Fitting an antibody Fv to limonene-1,2-epoxide hydrolase

This site on limonene-1,2-epoxide hydrolase, from Pseudomonadota, posed a problem of mixed chemistry. Its largely helical surface set acidic side chains around an arginine, close to a patch of methionine, phenylalanine and leucine. An antibody had to satisfy the charges and cover the nonpolar patch in a single pose. All structures and binding effects here came from computation rather than measurement.

Target sequence: MSLIEAFNANDLDAITDHFTDTSVYHNIPMEAVTGAAAIREALNGFLGMSTAIDWVLVHIAEGEDGAVLTERVDRFEINGKWLELPVMGTFEVSGGKIQAWRDYFDLNQFQSQLA

Starting Fv: VH: QVQLQQSGADLVRPGASVKLSCTASGFSIKTDFLHWVKQRPEQGLEWIGRIDAYFDDIKYAPKFQDKATLTADTSSNTAYLQLSSLTSEDTAVYYCGRGNPFGSWGQGTTLTVSS VL: DIVMTQSQKLMSTSVGDRVSITCKASQIVHLHLAWYQQKPGQSPKPLIYLAAARFTGVPDRFTGSGSGTDFTLTINNVQSDDLADYFCLQSYSQPKTFGAGTKLELK

Computed backbone of the complex, before any changes:
């Protein structure tokens, strides 16, 4: 919940405070990124030009061993146009930090909205 | 207005060191990434490295690991590129850039190394 | 290092034409491809990021397309102000690497 609030505030500092130097962020269509600094740079590459972010949580469930499973619609405003991306995301949380984050989505669906 | 103001042109002798500066206005260098790029007519644009002052994280292109040192002074909102053991191959225009990818560029600093 | 190849070093065009400038990556960079415009004596000006998204203030006659390894910058209705050098940049893998550039000039 606090991660989604940080995204919706478009606050990259608050977002990256959820990670450690061993955290793994994996947009499944692409290669995984390790470490809070590298994650911050990767997120800047996707979201740095967004003027507003609105991640909508559709469903959330907690699995065994503290895994958090989410269904979301991730919305971004770029140049006055809202993009929407359905995402399934898994978070593995330990010690109040995200150790692993995997997002499953259709990369083509994201790409087609950028033009 | 986001701006990156670079230090003036410099003429130096081979073997010396030089420190180029890039002062940001309209944003804090602690909240974004500062990159350095070298441009020569025959070799084009080459990424030197970047600094993330939020995590004190610095990455260098392998070619520049023993040539360049990136630092930042958040109190003066200024990033620095130090080049050591200068040779004629270091003669170039040097740019600083903000973001991933670069959304703002400094005006460039011409460095001439006279053998 | 990922090599970015712009096979056309020089392209001649006329005002009002449609021009396509290509850029090919030696390895997959997914969407992480940007385009820049540079005129003599000036710093690069941002045009496109994430292969197809325009930076703020960039006219819509500039369009980017492609993904993975093959990318195209298309300039519709070329203006005299568009005569410049154009560079691609991949920002997927370190070190970040640029194409050698394509110069657009009048016939």
């Amino acid at each position: 919940m606090s991660l989604i609030e940080a995204f919706n505030a478009n606050d990259l500092d608050a977002i990256t405070d959820h990670f450690t130097d061993t955290s793994v962020y994996h947009n499944i269509p692409m290669e995984a990124v390790t470490g809070a600094a590298a994650i911050r740079e990767a997120l800047n590459g996707f979201l740095g030009m967004s003027t507003a972010i609105d991640w909508v949580l559709v469903h959330i469930a907690e699995g065994e061993d503290g895994a958090v499973l989410t269904e979301r619609v991730d919305r971004f405003e770029i140049n006055g146009k809202w993009l929407e991306l359905p995402v399934m995301g898994t978070f593995e949380v330990s010690g109040g930090k995200i150790q692993a984050w995997r997002d499953y989505f259709d990369l083509n669906q994201f790409q087609s909205q950028l033009a | 207005q986001v701006q990156l103001q670079q230090s003036g042109a410099d003429l130096v002798r081979p073997g010396a060191s030089v420190k180029l500066s890039c002062t940001a206005s309209g944003f804090s260098i602690k909240t974004d990434f500062l990159h350095w790029v070298k441009q020569r007519p025959e070799q084009g644009l080459e990424w030197i490295g970047r600094i993330d002052a939020y995590f004190d994280d610095i990455k260098y292109a392998p070619k520049f690991q023993d040539k360049a040192t990136l630092t930042a002074d958040t109190s003066s909102n200024t990033a620095y590129l130090q080049l050591s053991s200068l040779t004629s191959e270091d003669t170039a225009v040097y740019y600083c850039g903000r973001g991933n990818p670069f959304g703002s560029w400094g005006q460039g600093t011409t460095l001439t190394v006279s053998s | 290092d990922i090599v970015m190849t712009q096979s056309q070093k020089l392209m001649s065009t006329s005002v009002g034409d449609r021009v396509s400038i290509t850029c090919k990556a030696s390895q997959i960079v997914h969407l992480h491809l940007a385009w820049y415009q540079q005129k003599p004596g000036q710093s690069p000006k941002p045009l496109i990021y994430l292969a197809a998204a325009r930076f703020t203030g960039v006219p819509d006659r500039f369009t980017g397309s492609g993904s993975g390894t093959d990318f195209t910058l298309t300039i519709n209705n070329v203006q005299s102000d568009d005569l410049a050098d154009y560079f691609c940049l991949q920002s997927y893998s370190q070190p970040k690497t640029f194409g050698a550039g394509t110069k657009l000039e009048l016939k």

Numbering is sequential along each chain, with antibody residues marked VH or VL and target residues unprefixed. Initially, VH lay against D13, D17 and the helix bearing R40, E41 and N44, while VL covered M30, F46, M49 and the stretch from L107 to A115. Each mutant was compared with the parent sequence, meaning the best design up to that point.

1. Changing L to I at VL position 31, in CDR-L1, was expected to leave affinity about the same. Isoleucine rested on L107, F110 and Q111 just as leucine had, although VL A52 lost touch with L114. The patch apparently accepted either isomer, and the parent sequence stayed.

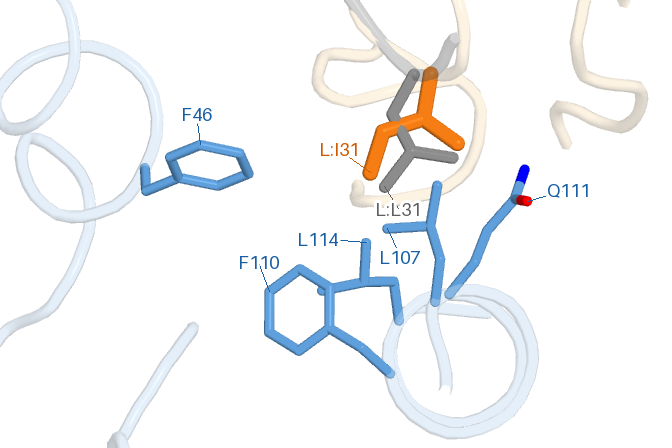
L to I at VL 31 is shown near target F46, L107, F110, Q111 and L114, with the old side chain gray, the new one orange and target residues blue. Throughout, dashed lines are the polar contacts of just the one model drawn; the text follows the consensus of the predictions, so the two can differ.

2. H to Y at VL position 30, also in CDR-L1, was expected to enhance affinity. Both rings lay against M30, so the gain involved no new partner. The larger, more hydrophobic tyrosine ring probably made a better surface for the methionine. This mutant became the parent sequence.

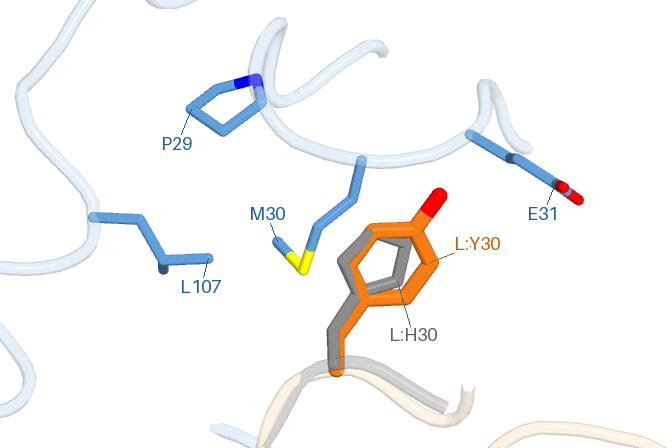
H to Y at VL 30 is shown with target P29, M30, E31 and L107.

3. Together, T to H at VH position 31, N to S at VH position 100 and L to I at VL position 31 made little difference to predicted affinity. In CDR-H1, histidine kept threonine's backbone hydrogen bond to R40 and added a bond to D13. In CDR-H3, serine bonded to E41, N44 and G45, roughly replacing asparagine's contacts. However, VL I31 no longer reached L107, and VH K30 lost its backbone bond to R40. Gains and losses may have cancelled, and nothing was kept.

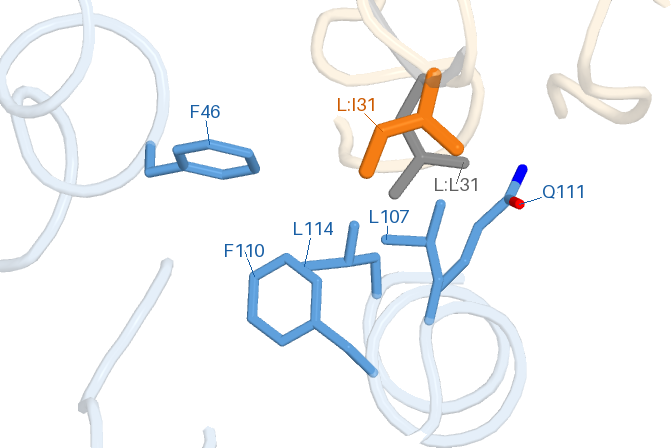
L to I at VL 31 is shown with target F46, L107, F110, Q111 and L114.

4. A mutant with N to E at VH position 100, Y to V at VL position 30 and T to L at VL position 56 was expected to reduce affinity. Glutamate gave up asparagine's hydrogen bonds to E41 and N44 and placed a negative charge beside E41. Valine only grazed M30, while VL 56 remained marginal to N79. Repulsion and lost packing were both plausible causes, and the parent sequence stood.

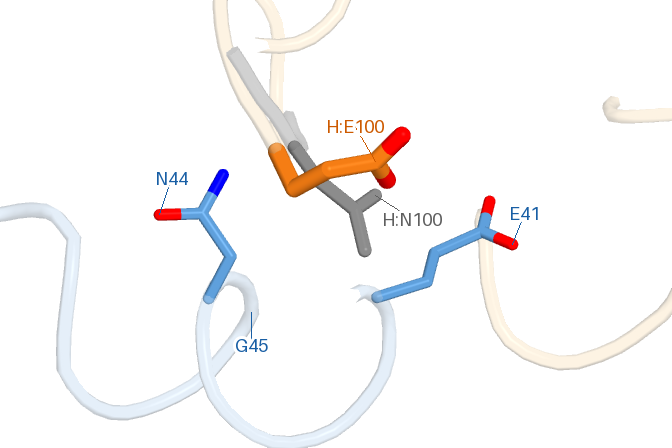
N to E at VH 100 is shown with target E41, N44 and G45.

5. Predicted affinity fell sharply with K to R at VH position 30, Y to A at VL position 30 and L to F at VL position 31. Arginine preserved the backbone bond to R40, and alanine still touched M30, though with little surface to offer. Phenylalanine extended leucine's contacts to M30 and F46, but VL H32 and VL L50 both came off F46, and VH T31 lost its bond to R40. The bulky ring may have displaced its neighbors. The set was discarded.

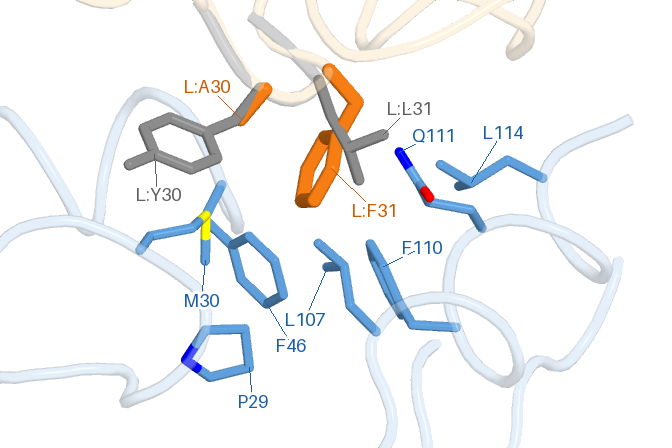
L to F at VL 31 and Y to A at VL 30 are shown with target P29, M30, F46, L107, F110, Q111 and L114.

6. The combination of T to H at VH position 31, G to K at VH position 103 and Y to H at VL position 92 was expected to enhance affinity. VH H31 again reached D13. In CDR-H3, where glycine had scarcely met M49, lysine lay along it and hydrogen-bonded to the G48 backbone. In CDR-L3, histidine held the E31 side chain but lost tyrosine's bond to its backbone. VH P101 also gained M49 and VL Y30 gained E31, while VH K30 released R40. The broader contact probably helped, though no edit could be credited alone. All three entered the parent sequence.

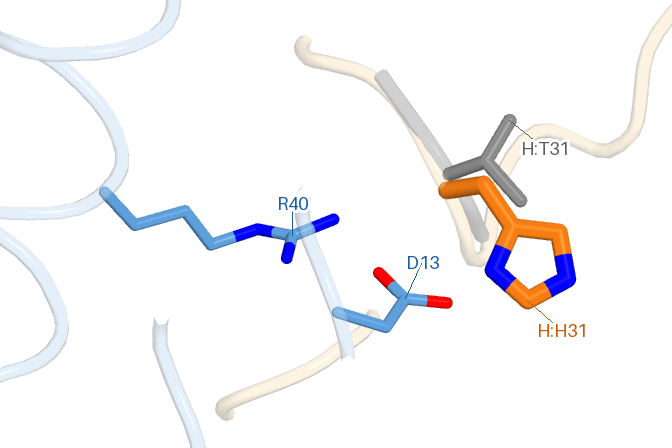
T to H at VH 31 is shown with target D13 and R40.

7. On its own, Y to R at VL position 30 was expected to reduce affinity greatly. Tyrosine had packed against M30 and E31; arginine kept M30 and formed a salt bridge with E31. VH gained hydrogen bonds, but VL L31 lost L107 and VL A52 lost L114. The contacts did not readily explain so large a drop, although an exposed salt bridge may have been poor compensation for an aromatic ring. Tyrosine stayed.

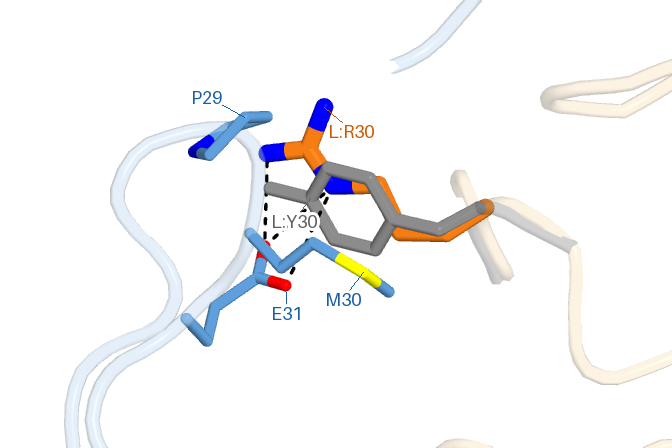
Y to R at VL 30 is shown with target P29, M30 and E31.

8. Three VH edits, K to Q at position 30, D to W at position 52 and N to H at position 100, brought a large loss of predicted affinity. The mutant could not be placed reliably, so its contacts were unknown. In the parent sequence, VH K30 had been peripheral, but VH D52 in CDR-H2 had paired with R40, and VH N100 had bonded to E41 and N44. Tryptophan could not supply that charge, and either new ring might have crowded the helix. None was retained.

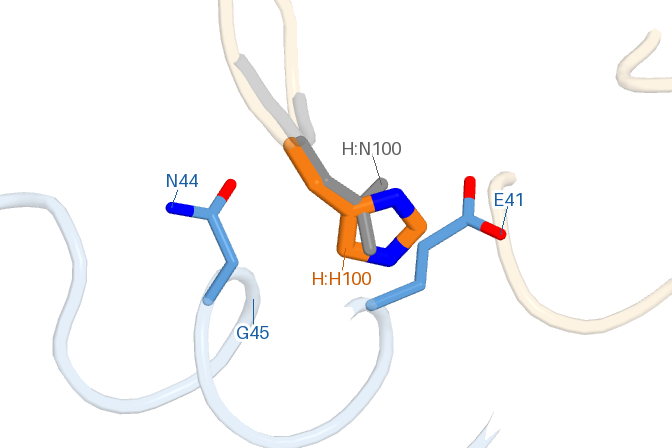
N to H at VH 100 is shown with target E41, N44 and G45, with the mutant laid onto the parent's pose.

9. With D to Y at VH position 57, N to T at VH position 100 and L to H at VL position 31, affinity was expected to be much lower. Again no trustworthy pose emerged. The edits put a large ring where aspartate had met A37, a branched side chain at the E41 to G45 turn, and a polar ring where leucine had covered L107 and F110. Any of these could have been responsible, and the parent sequence was unchanged.

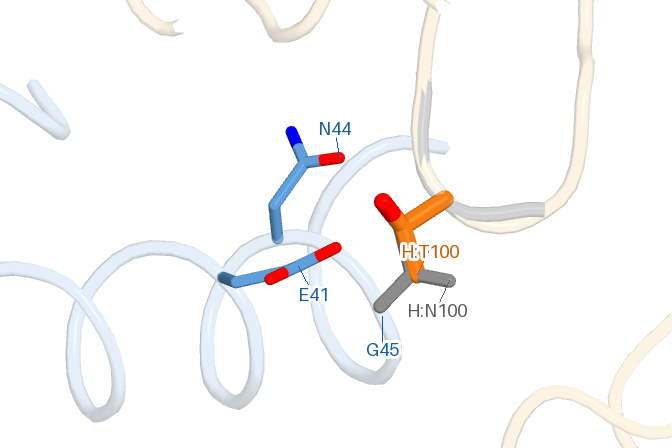
N to T at VH 100 is shown with target E41, N44 and G45, with the mutant laid onto the parent's pose.

10. H to N at VH position 31, R to N at VH position 50 and D to K at VH position 57 were together expected to reduce affinity. VH N31 lost histidine's bonds to D13 and R40, and VH N50, shorter and neutral, lost arginine's salt bridge to E41. Lysine touched A37 as aspartate had. New contacts from VH K30, D32 and Y54 apparently did not make up the deficit, and the mutant was dropped.

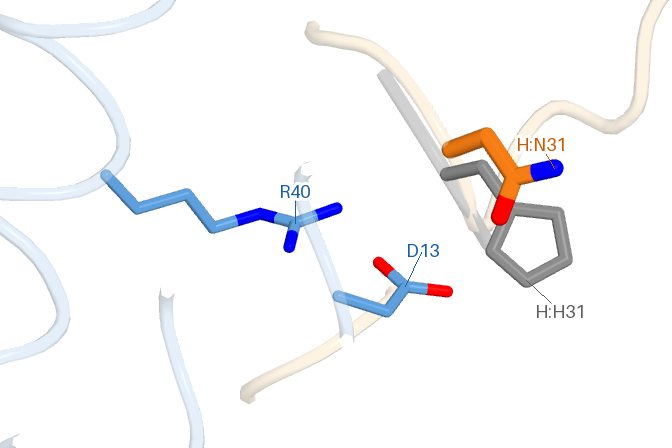
H to N at VH 31 is shown with target D13 and R40.

11. A steep decline in predicted affinity followed H to Y at VH position 31, D to L at VH position 52 and L to P at VL position 31. The Fv adopted a different pose. VH 31 left D13 and R40 for E41, A42, G45 and F46, VH 52 traded its R40 salt bridge for packing on M49, and VL P31 found no stable partner. Removing polar and nonpolar anchors together probably let the Fv slide. These edits were not kept.

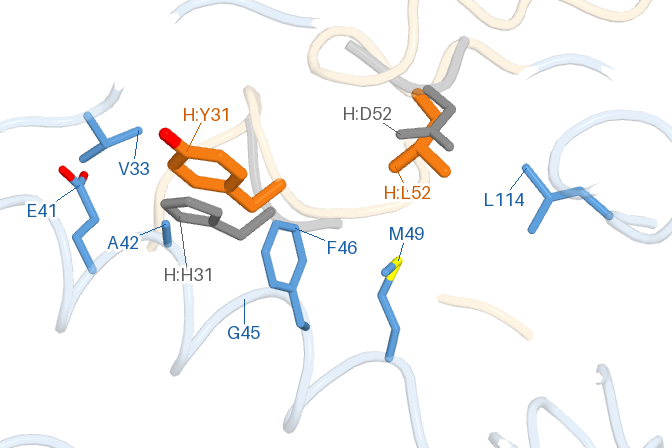
H to Y at VH 31 and D to L at VH 52 are shown with target V33, E41, A42, G45, F46, M49 and L114, with the old binder laid onto the new pose.

12. F to M at VH position 55, L to I at VL position 31 and A to G at VL position 53 were jointly expected to enhance affinity. Methionine in CDR-H2 kept phenylalanine's contacts with T16, A36, A37 and R40, and isoleucine kept leucine's. In CDR-L2, glycine largely withdrew from L114, and VL A52 left L114 and A115, while framework residue VL Y49 gained L114. VH D32 bonded to N44 and VH Y54 reached T16, though VH P101 lost M49. More flexible residues may have let the loops settle, but the cause was not isolated. This became the parent sequence.

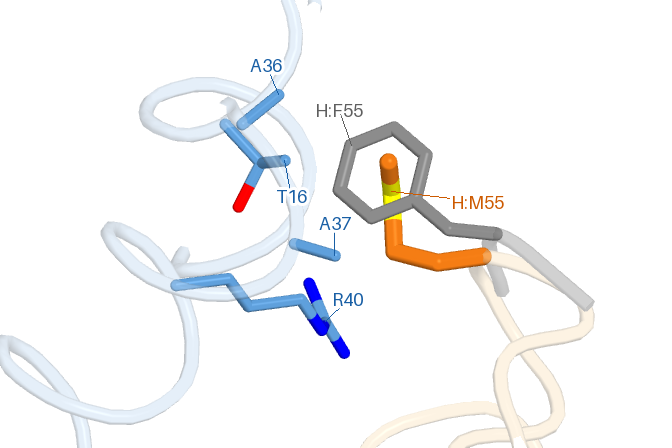
F to M at VH 55 is shown with target T16, A36, A37 and R40.

13. In VL, Y to F at position 49, L to Q at position 50 and R to I at position 54 were expected to reduce affinity severely. No dependable pose was obtained. Previously, VL Y49 had covered M49 and L114, VL L50 had sat against F46, F110 and L114, and the VL R54 backbone had bonded to N79. A polar amide amid those nonpolar residues was a likely culprit, though not tested alone. The parent sequence was retained.

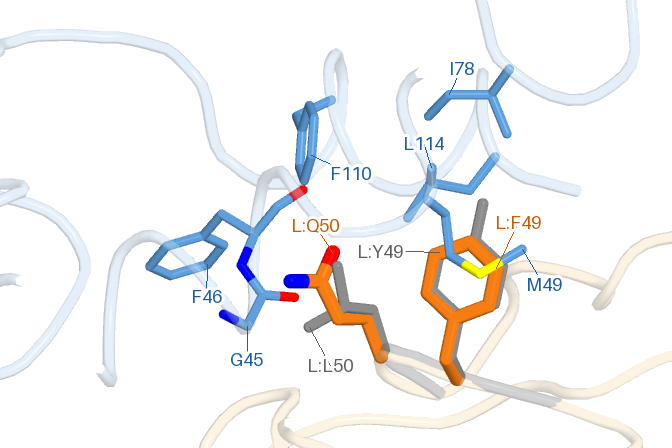
L to Q at VL 50 and Y to F at VL 49 are shown with target G45, F46, M49, I78, F110 and L114, with the mutant laid onto the parent's pose.

14. Predicted affinity barely moved with F to H at VL position 55, in CDR-L2. Histidine lay on M49 as phenylalanine had, suggesting that a flat ring sufficed here even when more polar. Phenylalanine remained.

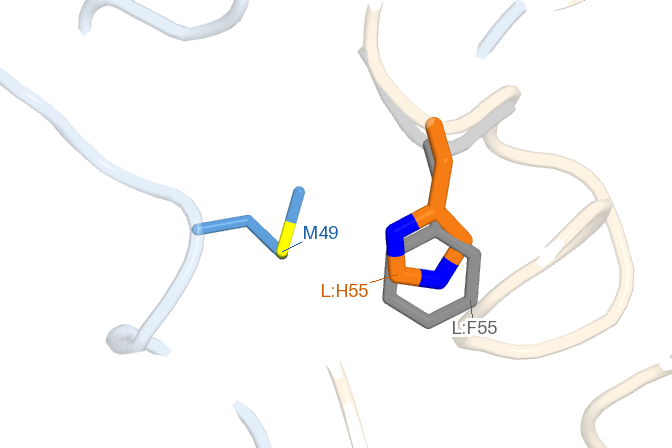
F to H at VL 55 is shown with target M49.

15. N to S at VH position 100, H to Q at VL position 92 and K to R at VL position 96 were expected to have little net effect on affinity. Serine lost E41 but bonded to N44 and G45. Glutamine kept the hydrogen bond to E31 without histidine's packing, and arginine preserved lysine's salt bridge to E41. VH H31 lost its backbone bond to R40. The main polar roles seemed still to be filled, and the parent sequence stayed.

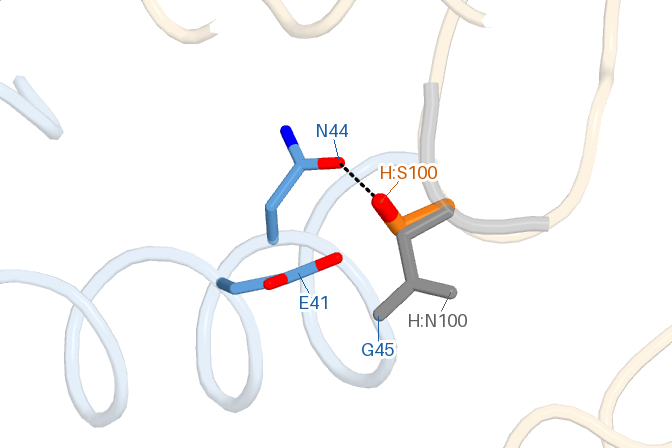
N to S at VH 100 is shown with target E41, N44 and G45.

16. R to H at VL position 54, in CDR-L2, left the expected affinity essentially unchanged. Both residues bonded to N79 through their backbone, which probably explained why the side chain mattered little. The edit was not adopted.

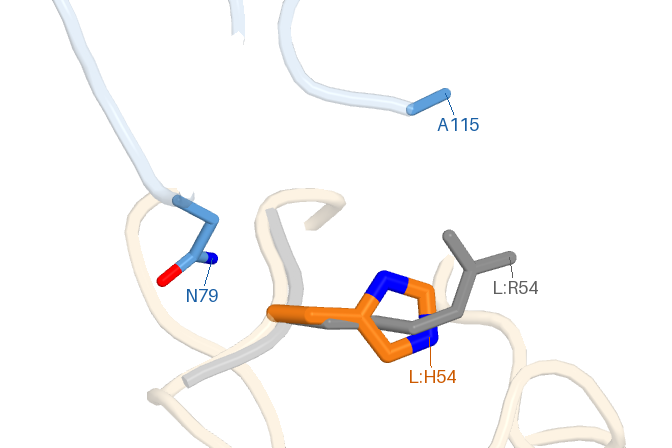
R to H at VL 54 is shown with target N79 and A115.

The best design overall was mutant 12, with a confidently modelled interface and far higher predicted affinity than the starting Fv. It carried H31, M55 and K103 in VH, and Y30, I31, G53 and H92 in VL.

Final Fv: VH: QVQLQQSGADLVRPGASVKLSCTASGFSIKHDFLHWVKQRPEQGLEWIGRIDAYMDDIKYAPKFQDKATLTADTSSNTAYLQLSSLTSEDTAVYYCGRGNPFKSWGQGTTLTVSS VL: DIVMTQSQKLMSTSVGDRVSITCKASQIVYIHLAWYQQKPGQSPKPLIYLAAGRFTGVPDRFTGSGSGTDFTLTINNVQSDDLADYFCLQSHSQPKTFGAGTKLELK

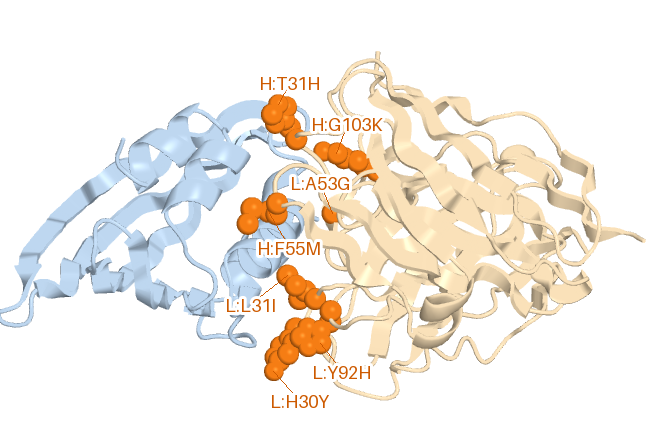
The whole final complex is shown with the target pale blue, the binder pale orange and side chains that differ from the start as orange spheres.

On the charged face, the predictions favored an acid at VH 52 for R40 and basic residues at VH 50 and VL 96 for E41. Around them, they favored histidine at VH 31 and tyrosine at VH 54 for D13 and D17, asparagine or serine at VH 100 against N44, and a hydrogen-bonding side chain at VL 92 for E31. Lysine at VH 103 and methionine at VH 55 accompanied predicted gains, though only in combinations.

On the nonpolar face, they favored tyrosine at VL 30 over M30, leucine or isoleucine at VL 31 against L107 and F110, leucine at VL 50 by F46, and rings at VL 49 and 55 over M49. The clearest edit to avoid was arginine at VL 30, despite its salt bridge. Grouped edits also argued, less directly, against an acid beside E41, loss of the salt bridges at VH 50 or 52, small residues at VL 30, rings or proline at VL 31, and a polar residue at VL 50.